# Residue replacements in a minibinder for a DUF1918 domain-containing protein

The target is a DUF1918 domain-containing protein from Holothuria leucospilota.

Target sequence: MDDYSSVKPGMLVAVHCEEKEGRPFIGEVVEKNDDGDIKVQWLKGSWKGIWRHWVVKKQKYTSHIPVKSLILWDFSLTSKGKLKAKTIVELKEKYEELDEQAKNC

Starting binder sequence: FNADRFIRRILRFVGTPATPLLMASLRVVVRQNADKSERERRDAVLDAIDEFEDSGGKAGRELLAANQ

All structures and binding effects described here are computed predictions, not measurements.

## Round 1: F to Y at position 13, L to Y at position 46

The binder's F13, in helix 1, lies against target V89, K92, E93 and E96, and its backbone hydrogen bonds to K92. Binder L46, in helix 3, rests on target A85, K86 and V89. Were the binder to take on tyrosine at both positions, the predicted result would be an improvement in binding.

Y13 leaves E93 but adds a hydrogen bond to E96, while Y46 covers the same residues as leucine. Binder R42 loses its salt bridge to target E93. The new hydroxyl at 13 or the broader side chain at 46 could explain the gain. Both are carried forward in the incumbent, the best design so far.

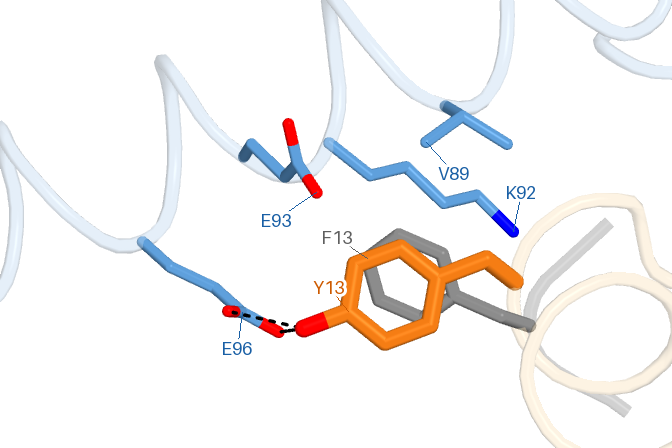
F to Y at position 13 beside target V89, K92, E93 and E96, with the old side chain gray, the new one orange and target residues blue. The close-ups each come from a single predicted structure, whose polar contacts are dashed; a bond that most other predictions lack is treated as absent in the text.

## Round 2: Y to L at position 46, L to F at position 63

Binder Y46 sits on target A85, K86 and V89, while L63, in helix 4, has no lasting contact with the target. In this variant, the predicted interaction is weakened, so the incumbent stays.

L46 reaches the same residues, and F63 remains off the interface. The R42 salt bridge to target E93 returns, but binder I49 loses target A85 and binder D50 loses target T78. Leucine may fill the site less well, although an indirect effect of F63 cannot be excluded.

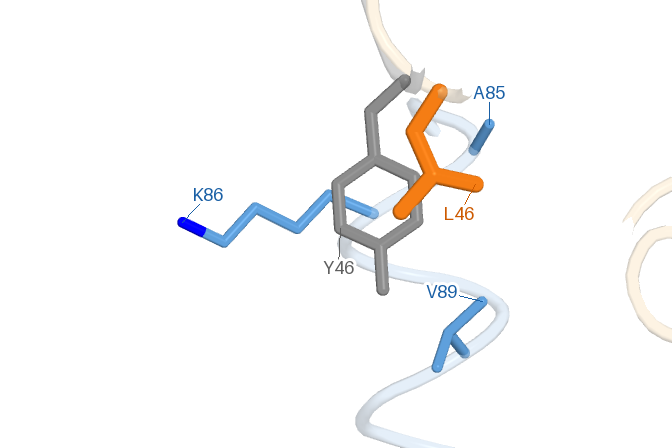
Y to L at position 46, with target A85, K86 and V89.

## Round 3: Y to F at position 13, D to F at position 50

Binder Y13 touches target V89 and hydrogen bonds to K92 and E96. Binder D50, in helix 3, nestles against target T78 and K84 and hydrogen bonds to the backbone of A85. After both become phenylalanine, the binder is predicted to hold on far more loosely than the incumbent does, and the pair is dropped.

The variant cannot be placed reliably on the target. The starting design accommodates F13, so suspicion falls on F50, whose ring cannot accept a backbone hydrogen bond as a carboxylate can.

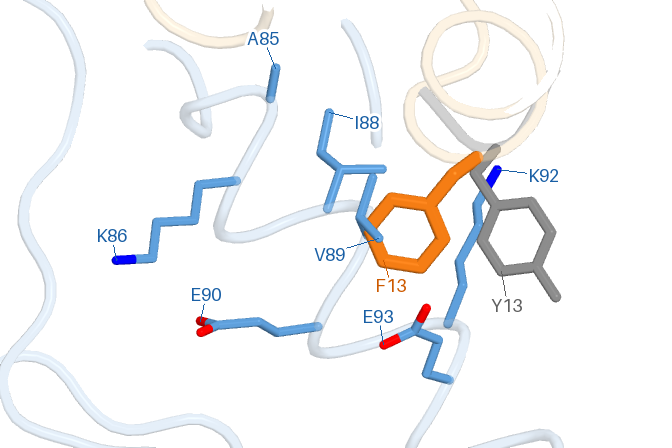
Y to F at position 13, laid onto the earlier design's pose, with target residues including V89, K92 and E93.

## Round 4: I to V at position 49, D to Y at position 50

Binder I49, in helix 3, leans on target A85, and D50 bonds to that residue's backbone beside T78 and K84. The variant is predicted to engage the target far less strongly than the incumbent does and is set aside.

No trustworthy pose emerges. Tyrosine may be too bulky where the target's loop runs into its helix, and the shorter valine may also give up some packing.

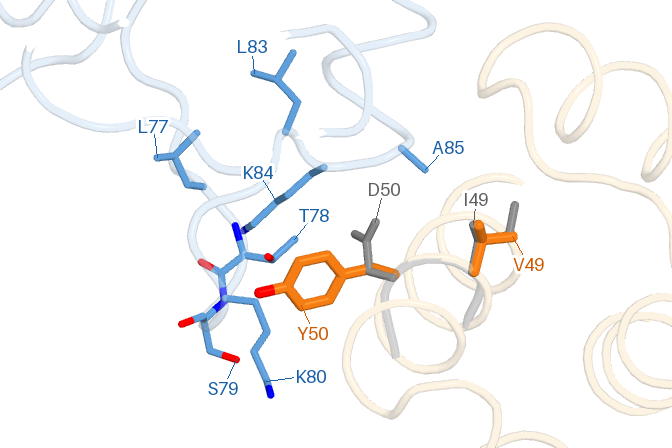
D to Y at position 50 and I to V at position 49, laid onto the earlier design's pose, with target residues including T78, K84 and A85.

## Round 5: R to Y at position 9

Binder R9, in helix 1, makes no persistent contact with the target. Were the binder to take on tyrosine here, essentially no change in binding would be expected, so R9 stays.

Y9 touches target E93 and hydrogen bonds to it, and binder D43 gains a salt bridge to target K86. Such polar contacts may only just repay the cost of displacing water.

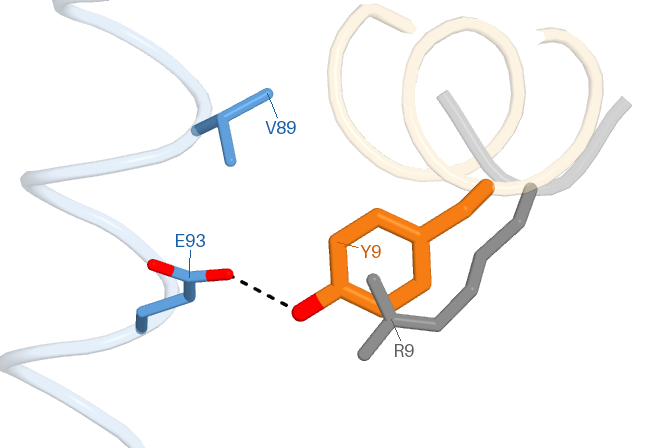
R to Y at position 9, with target V89 and E93.

## Round 6: V to T at position 14

Binder V14, in helix 1, touches target A85 and hydrogen bonds through its backbone to target K48. In the threonine variant, the modelled interaction is preserved, and the incumbent keeps valine.

T14 makes the same contacts, and binder D54 picks up a hydrogen bond to target S79. Threonine shares valine's branched shape, which probably suffices here.

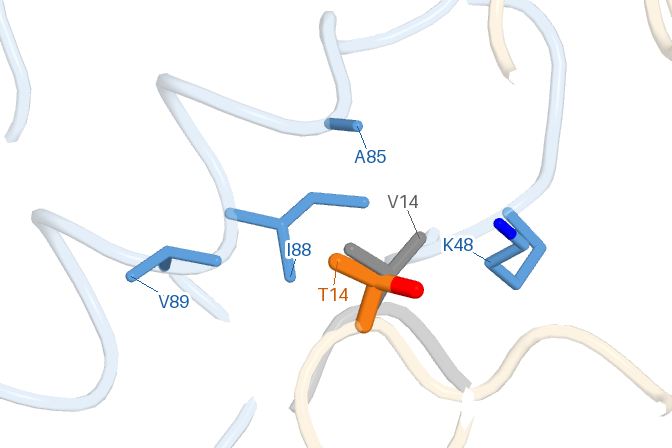
V to T at position 14, with target K48, A85, I88 and V89.

## Round 7: P to S at position 17

Binder P17 lies in a loop, without a steady target partner. After replacement with serine, the binder is expected to hold on about as tightly as the incumbent does, and P17 is retained.

S17 finds no partner either. The interface apparently does not depend on proline's rigidity here.

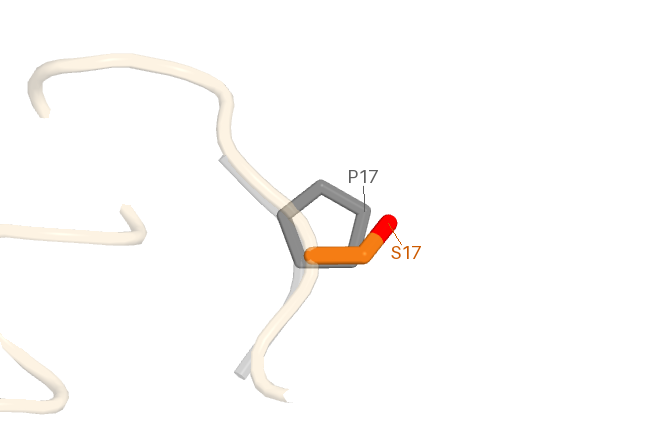
P to S at position 17, with no target residue near enough to draw.

## Round 8: Y to R at position 13, Y to L at position 46

Binder Y13 touches target V89 and bonds to K92 and E96, while Y46 covers target A85, K86 and V89. The variant is predicted to engage the target about as strongly as the incumbent does, and it is not adopted.

R13 keeps the backbone bond to K92 and forms a salt bridge with E96. Neither R13 nor L46 now packs against V89. A favorable charge pair may be offsetting poorer packing, though this round alone cannot separate the effects.

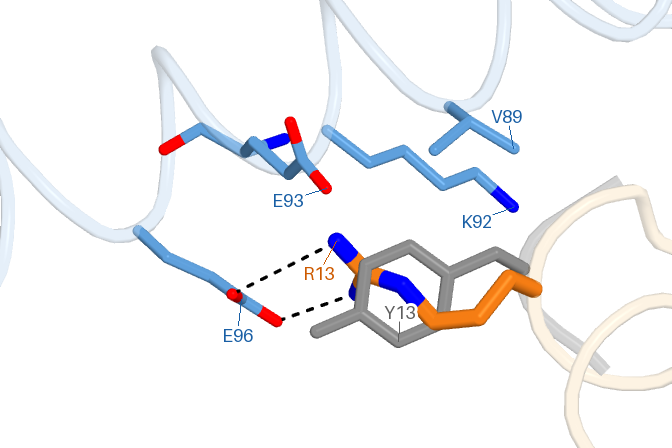
Y to R at position 13, with target V89, K92, E93 and E96.

## Round 9: D to W at position 54

Binder D54, in helix 3, hydrogen bonds to target T78 and touches K80, both in a loop. Were the binder to take on tryptophan here, the predicted result would be a loss of binding strength, so D54 stays.

W54 lies against both residues but loses the hydrogen bond, and binder D50 loses contact with T78. This polar, lysine-rich loop probably suits a small acidic side chain better than a large ring system.

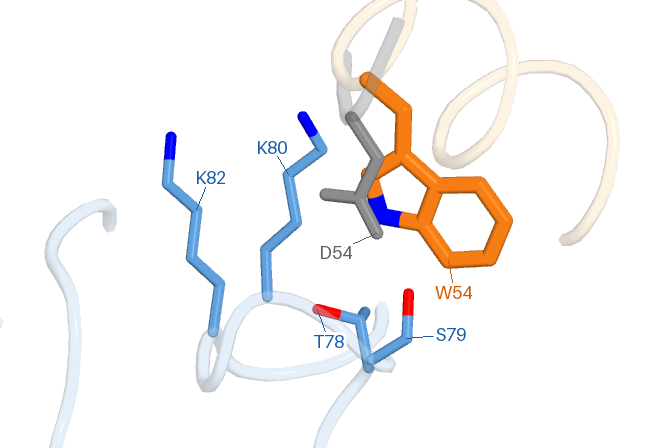
D to W at position 54, with target T78, S79, K80 and K82.

## Round 10: Y to N at position 46, D to E at position 50

Binder Y46 rests on target A85, K86 and V89, and D50 sits by target T78 and K84, bonded to the A85 backbone. In this variant, the predicted interaction is greatly weakened, and neither replacement is kept.

Its position on the target is too uncertain to assign contacts. Asparagine offers little nonpolar surface, and glutamate keeps the charge but may overshoot the backbone bond. Either or both could be responsible.

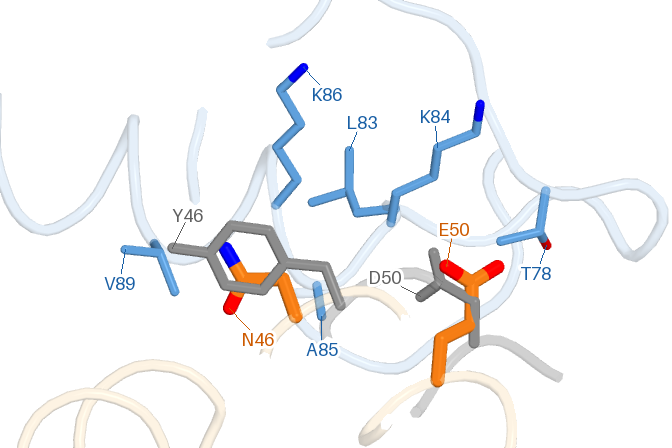
Y to N at position 46 and D to E at position 50, with target T78, L83, K84, A85, K86 and V89.

## Round 11: D to Q at position 43, E to G at position 53

In the binder's helix 3, D43 only grazes target K86, and E53 forms a salt bridge with target K48. After both replacements, the binder is predicted to hold on about as tightly as the incumbent, which stays in place.

Q43 likewise just brushes K86. G53 gives up the salt bridge but makes a backbone hydrogen bond to target K82. The bridge may contribute little, or the new bond may compensate.

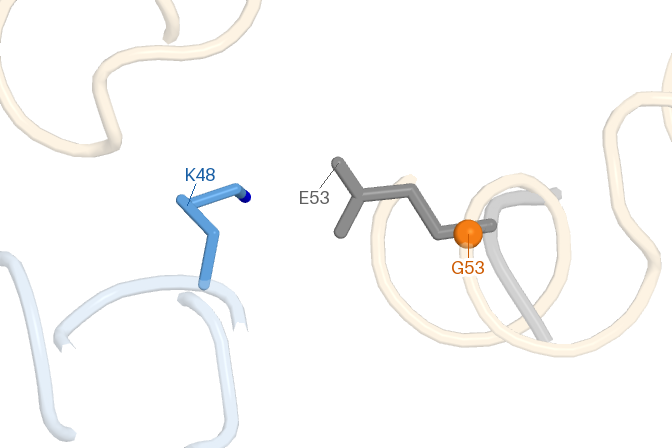
E to G at position 53, with target K48.

## Round 12: Y to R at position 13

Binder Y13 touches target V89 and E96, hydrogen bonding to E96 and, through its backbone, to K92. The arginine variant is predicted to engage the target more strongly than the incumbent does and becomes the new incumbent.

R13 gives up V89, keeps the K92 bond and forms a salt bridge with E96. A positive charge likely suits this acidic end of the target helix better than a hydroxyl. Round 8 differs only in having L46 and shows no gain, which suggests that Y46 contributes too.

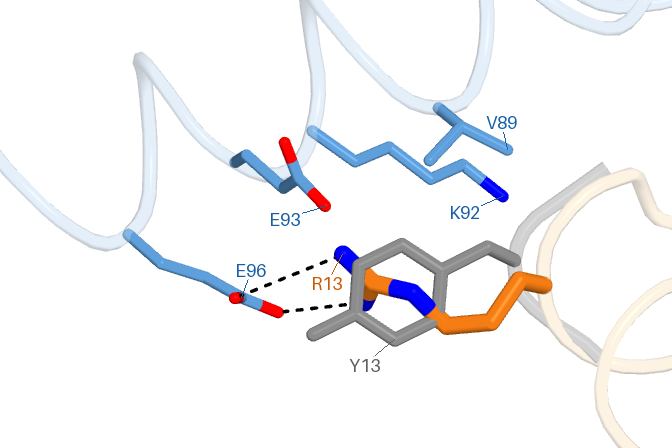
Y to R at position 13, with target V89, K92, E93 and E96.

## Round 13: D to G at position 35

Binder D35 sits in a loop with no regular target contact. Were the binder to take on glycine here, the computed binding would be essentially unchanged, so D35 remains.

G35 also stays off the interface. Binder D54 gains a backbone hydrogen bond to target K80, without evident benefit.

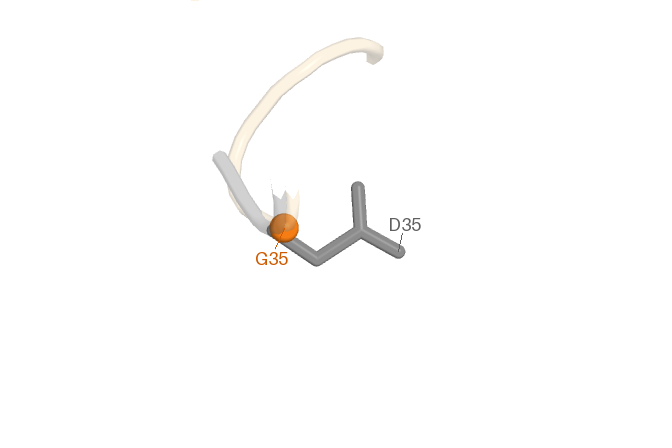
D to G at position 35, with no target residue close enough to show.

## Round 14: D to S at position 43

In the present incumbent, binder D43 forms a salt bridge with target K86. In the serine variant, the predicted interaction is preserved, and the incumbent stands.

S43 has no lasting target contact, while binder D54 again bonds through its backbone to target K80. The lost bridge, only a glancing contact in the previous incumbent, is probably peripheral.

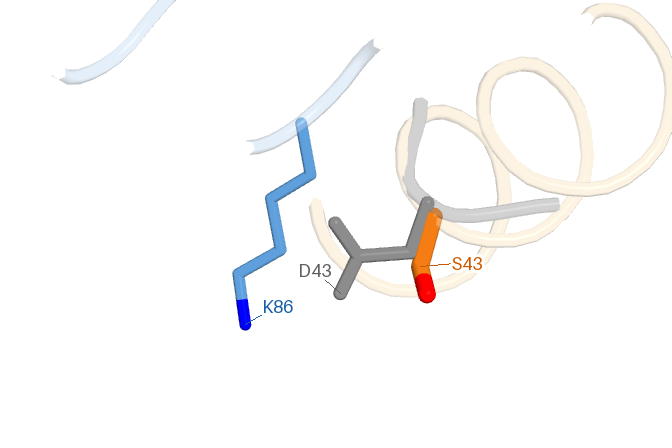
D to S at position 43, with target K86.

## Round 15: D to S at position 50, D to S at position 54

Binder D50 touches target T78 and K84 and bonds to the A85 backbone. Binder D54 hydrogen bonds to target T78 and S79 and touches K80. After both become serine, the binder is expected to hold on far more loosely than the incumbent does, so the aspartates stay.

No dependable pose is found. Serine can hydrogen bond, but it is shorter and uncharged, so the pair probably loses both reach and attraction to the lysine-rich loop.

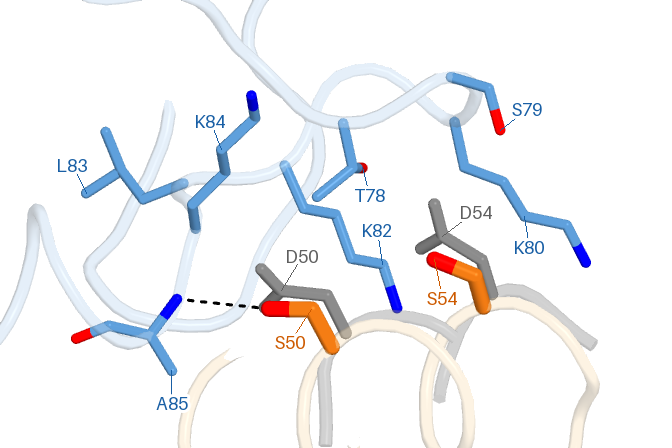
D to S at positions 50 and 54, with target residues including T78, S79, K80, K84 and A85.

## Round 16: A to R at position 34, D to N at position 43

Binder A34 is a loop residue with no steady target partner, and D43 pairs with target K86. The variant is predicted to engage the target about as strongly as the incumbent does and is not carried forward.

R34 finds no partner, and N43 only skims K86. As with serine, the charge at 43 appears dispensable.

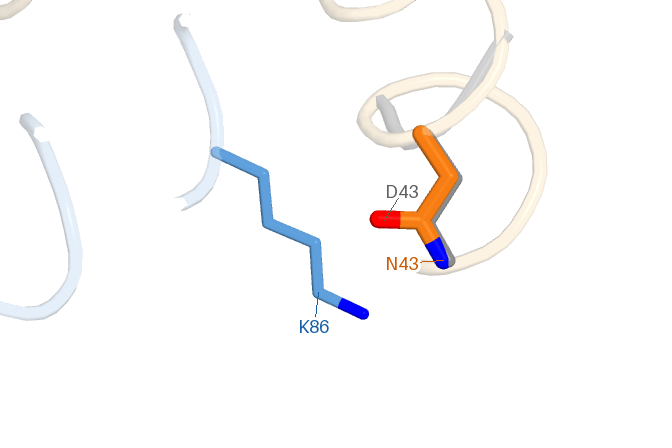
D to N at position 43, with target K86.

## Round 17: A to R at position 34

Binder A34, in its loop, makes no sustained target contact. Were the binder to take on arginine alone, no real change in binding would be expected, and the incumbent stays.

R34 again remains off the interface, so round 16 is unlikely to conceal a gain here cancelled by a loss at 43.

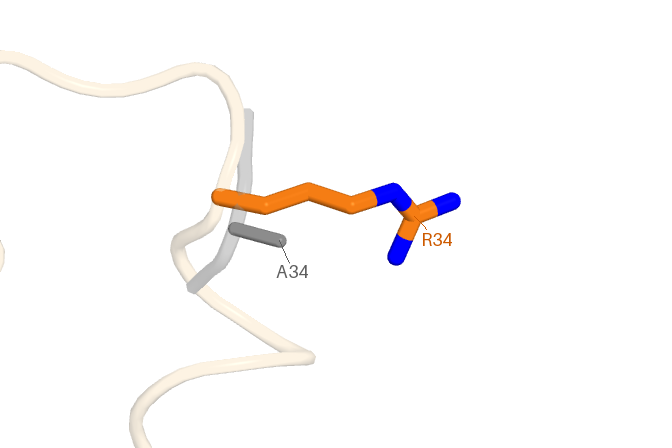
A to R at position 34, with no target residue within drawing range.

## The overall best design

The best design comes from round 12 and differs from the start by F to R at position 13 and L to Y at position 46. Its predicted binding is far better than the starting design's, and its interface is modelled with confidence.

Final binder sequence: FNADRFIRRILRRVGTPATPLLMASLRVVVRQNADKSERERRDAVYDAIDEFEDSGGKAGRELLAANQ

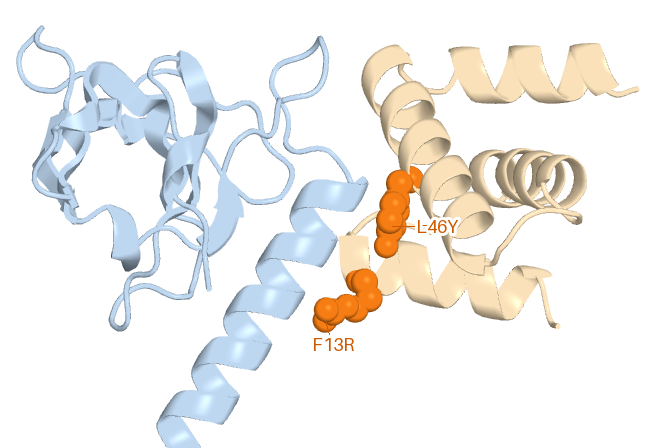
The whole final complex, with the target pale blue, the binder pale orange and side chains that differ from the start as orange spheres.

## What this target wants from a binder

Along the target helix, the predictions favor arginine at binder position 13, pairing with target E96 while its backbone bonds to K92. At binder position 46 they favor tyrosine over leucine, covering target A85, K86 and V89. Binder V14 and I49 add packing around target A85, with threonine tolerated at 14, and binder T16 hydrogen bonds to target K48.

At the target loop, they favor aspartate at binder positions 50 and 54, bonding to the A85 backbone and to T78 and S79, respectively. Tryptophan at 54 is best avoided, as is replacing D50. Every variant lacking D50 is predicted to bind far more weakly, even with glutamate, although each also carries another replacement.

The salt bridges from binder positions 43 and 53 appear optional, and the replacements tried at 9, 17, 34 and 35 bring no predicted gain. Overall, the predictions favor a positive charge facing target E96, broad packing across A85 to V89, and short acidic side chains against the lysine-rich loop.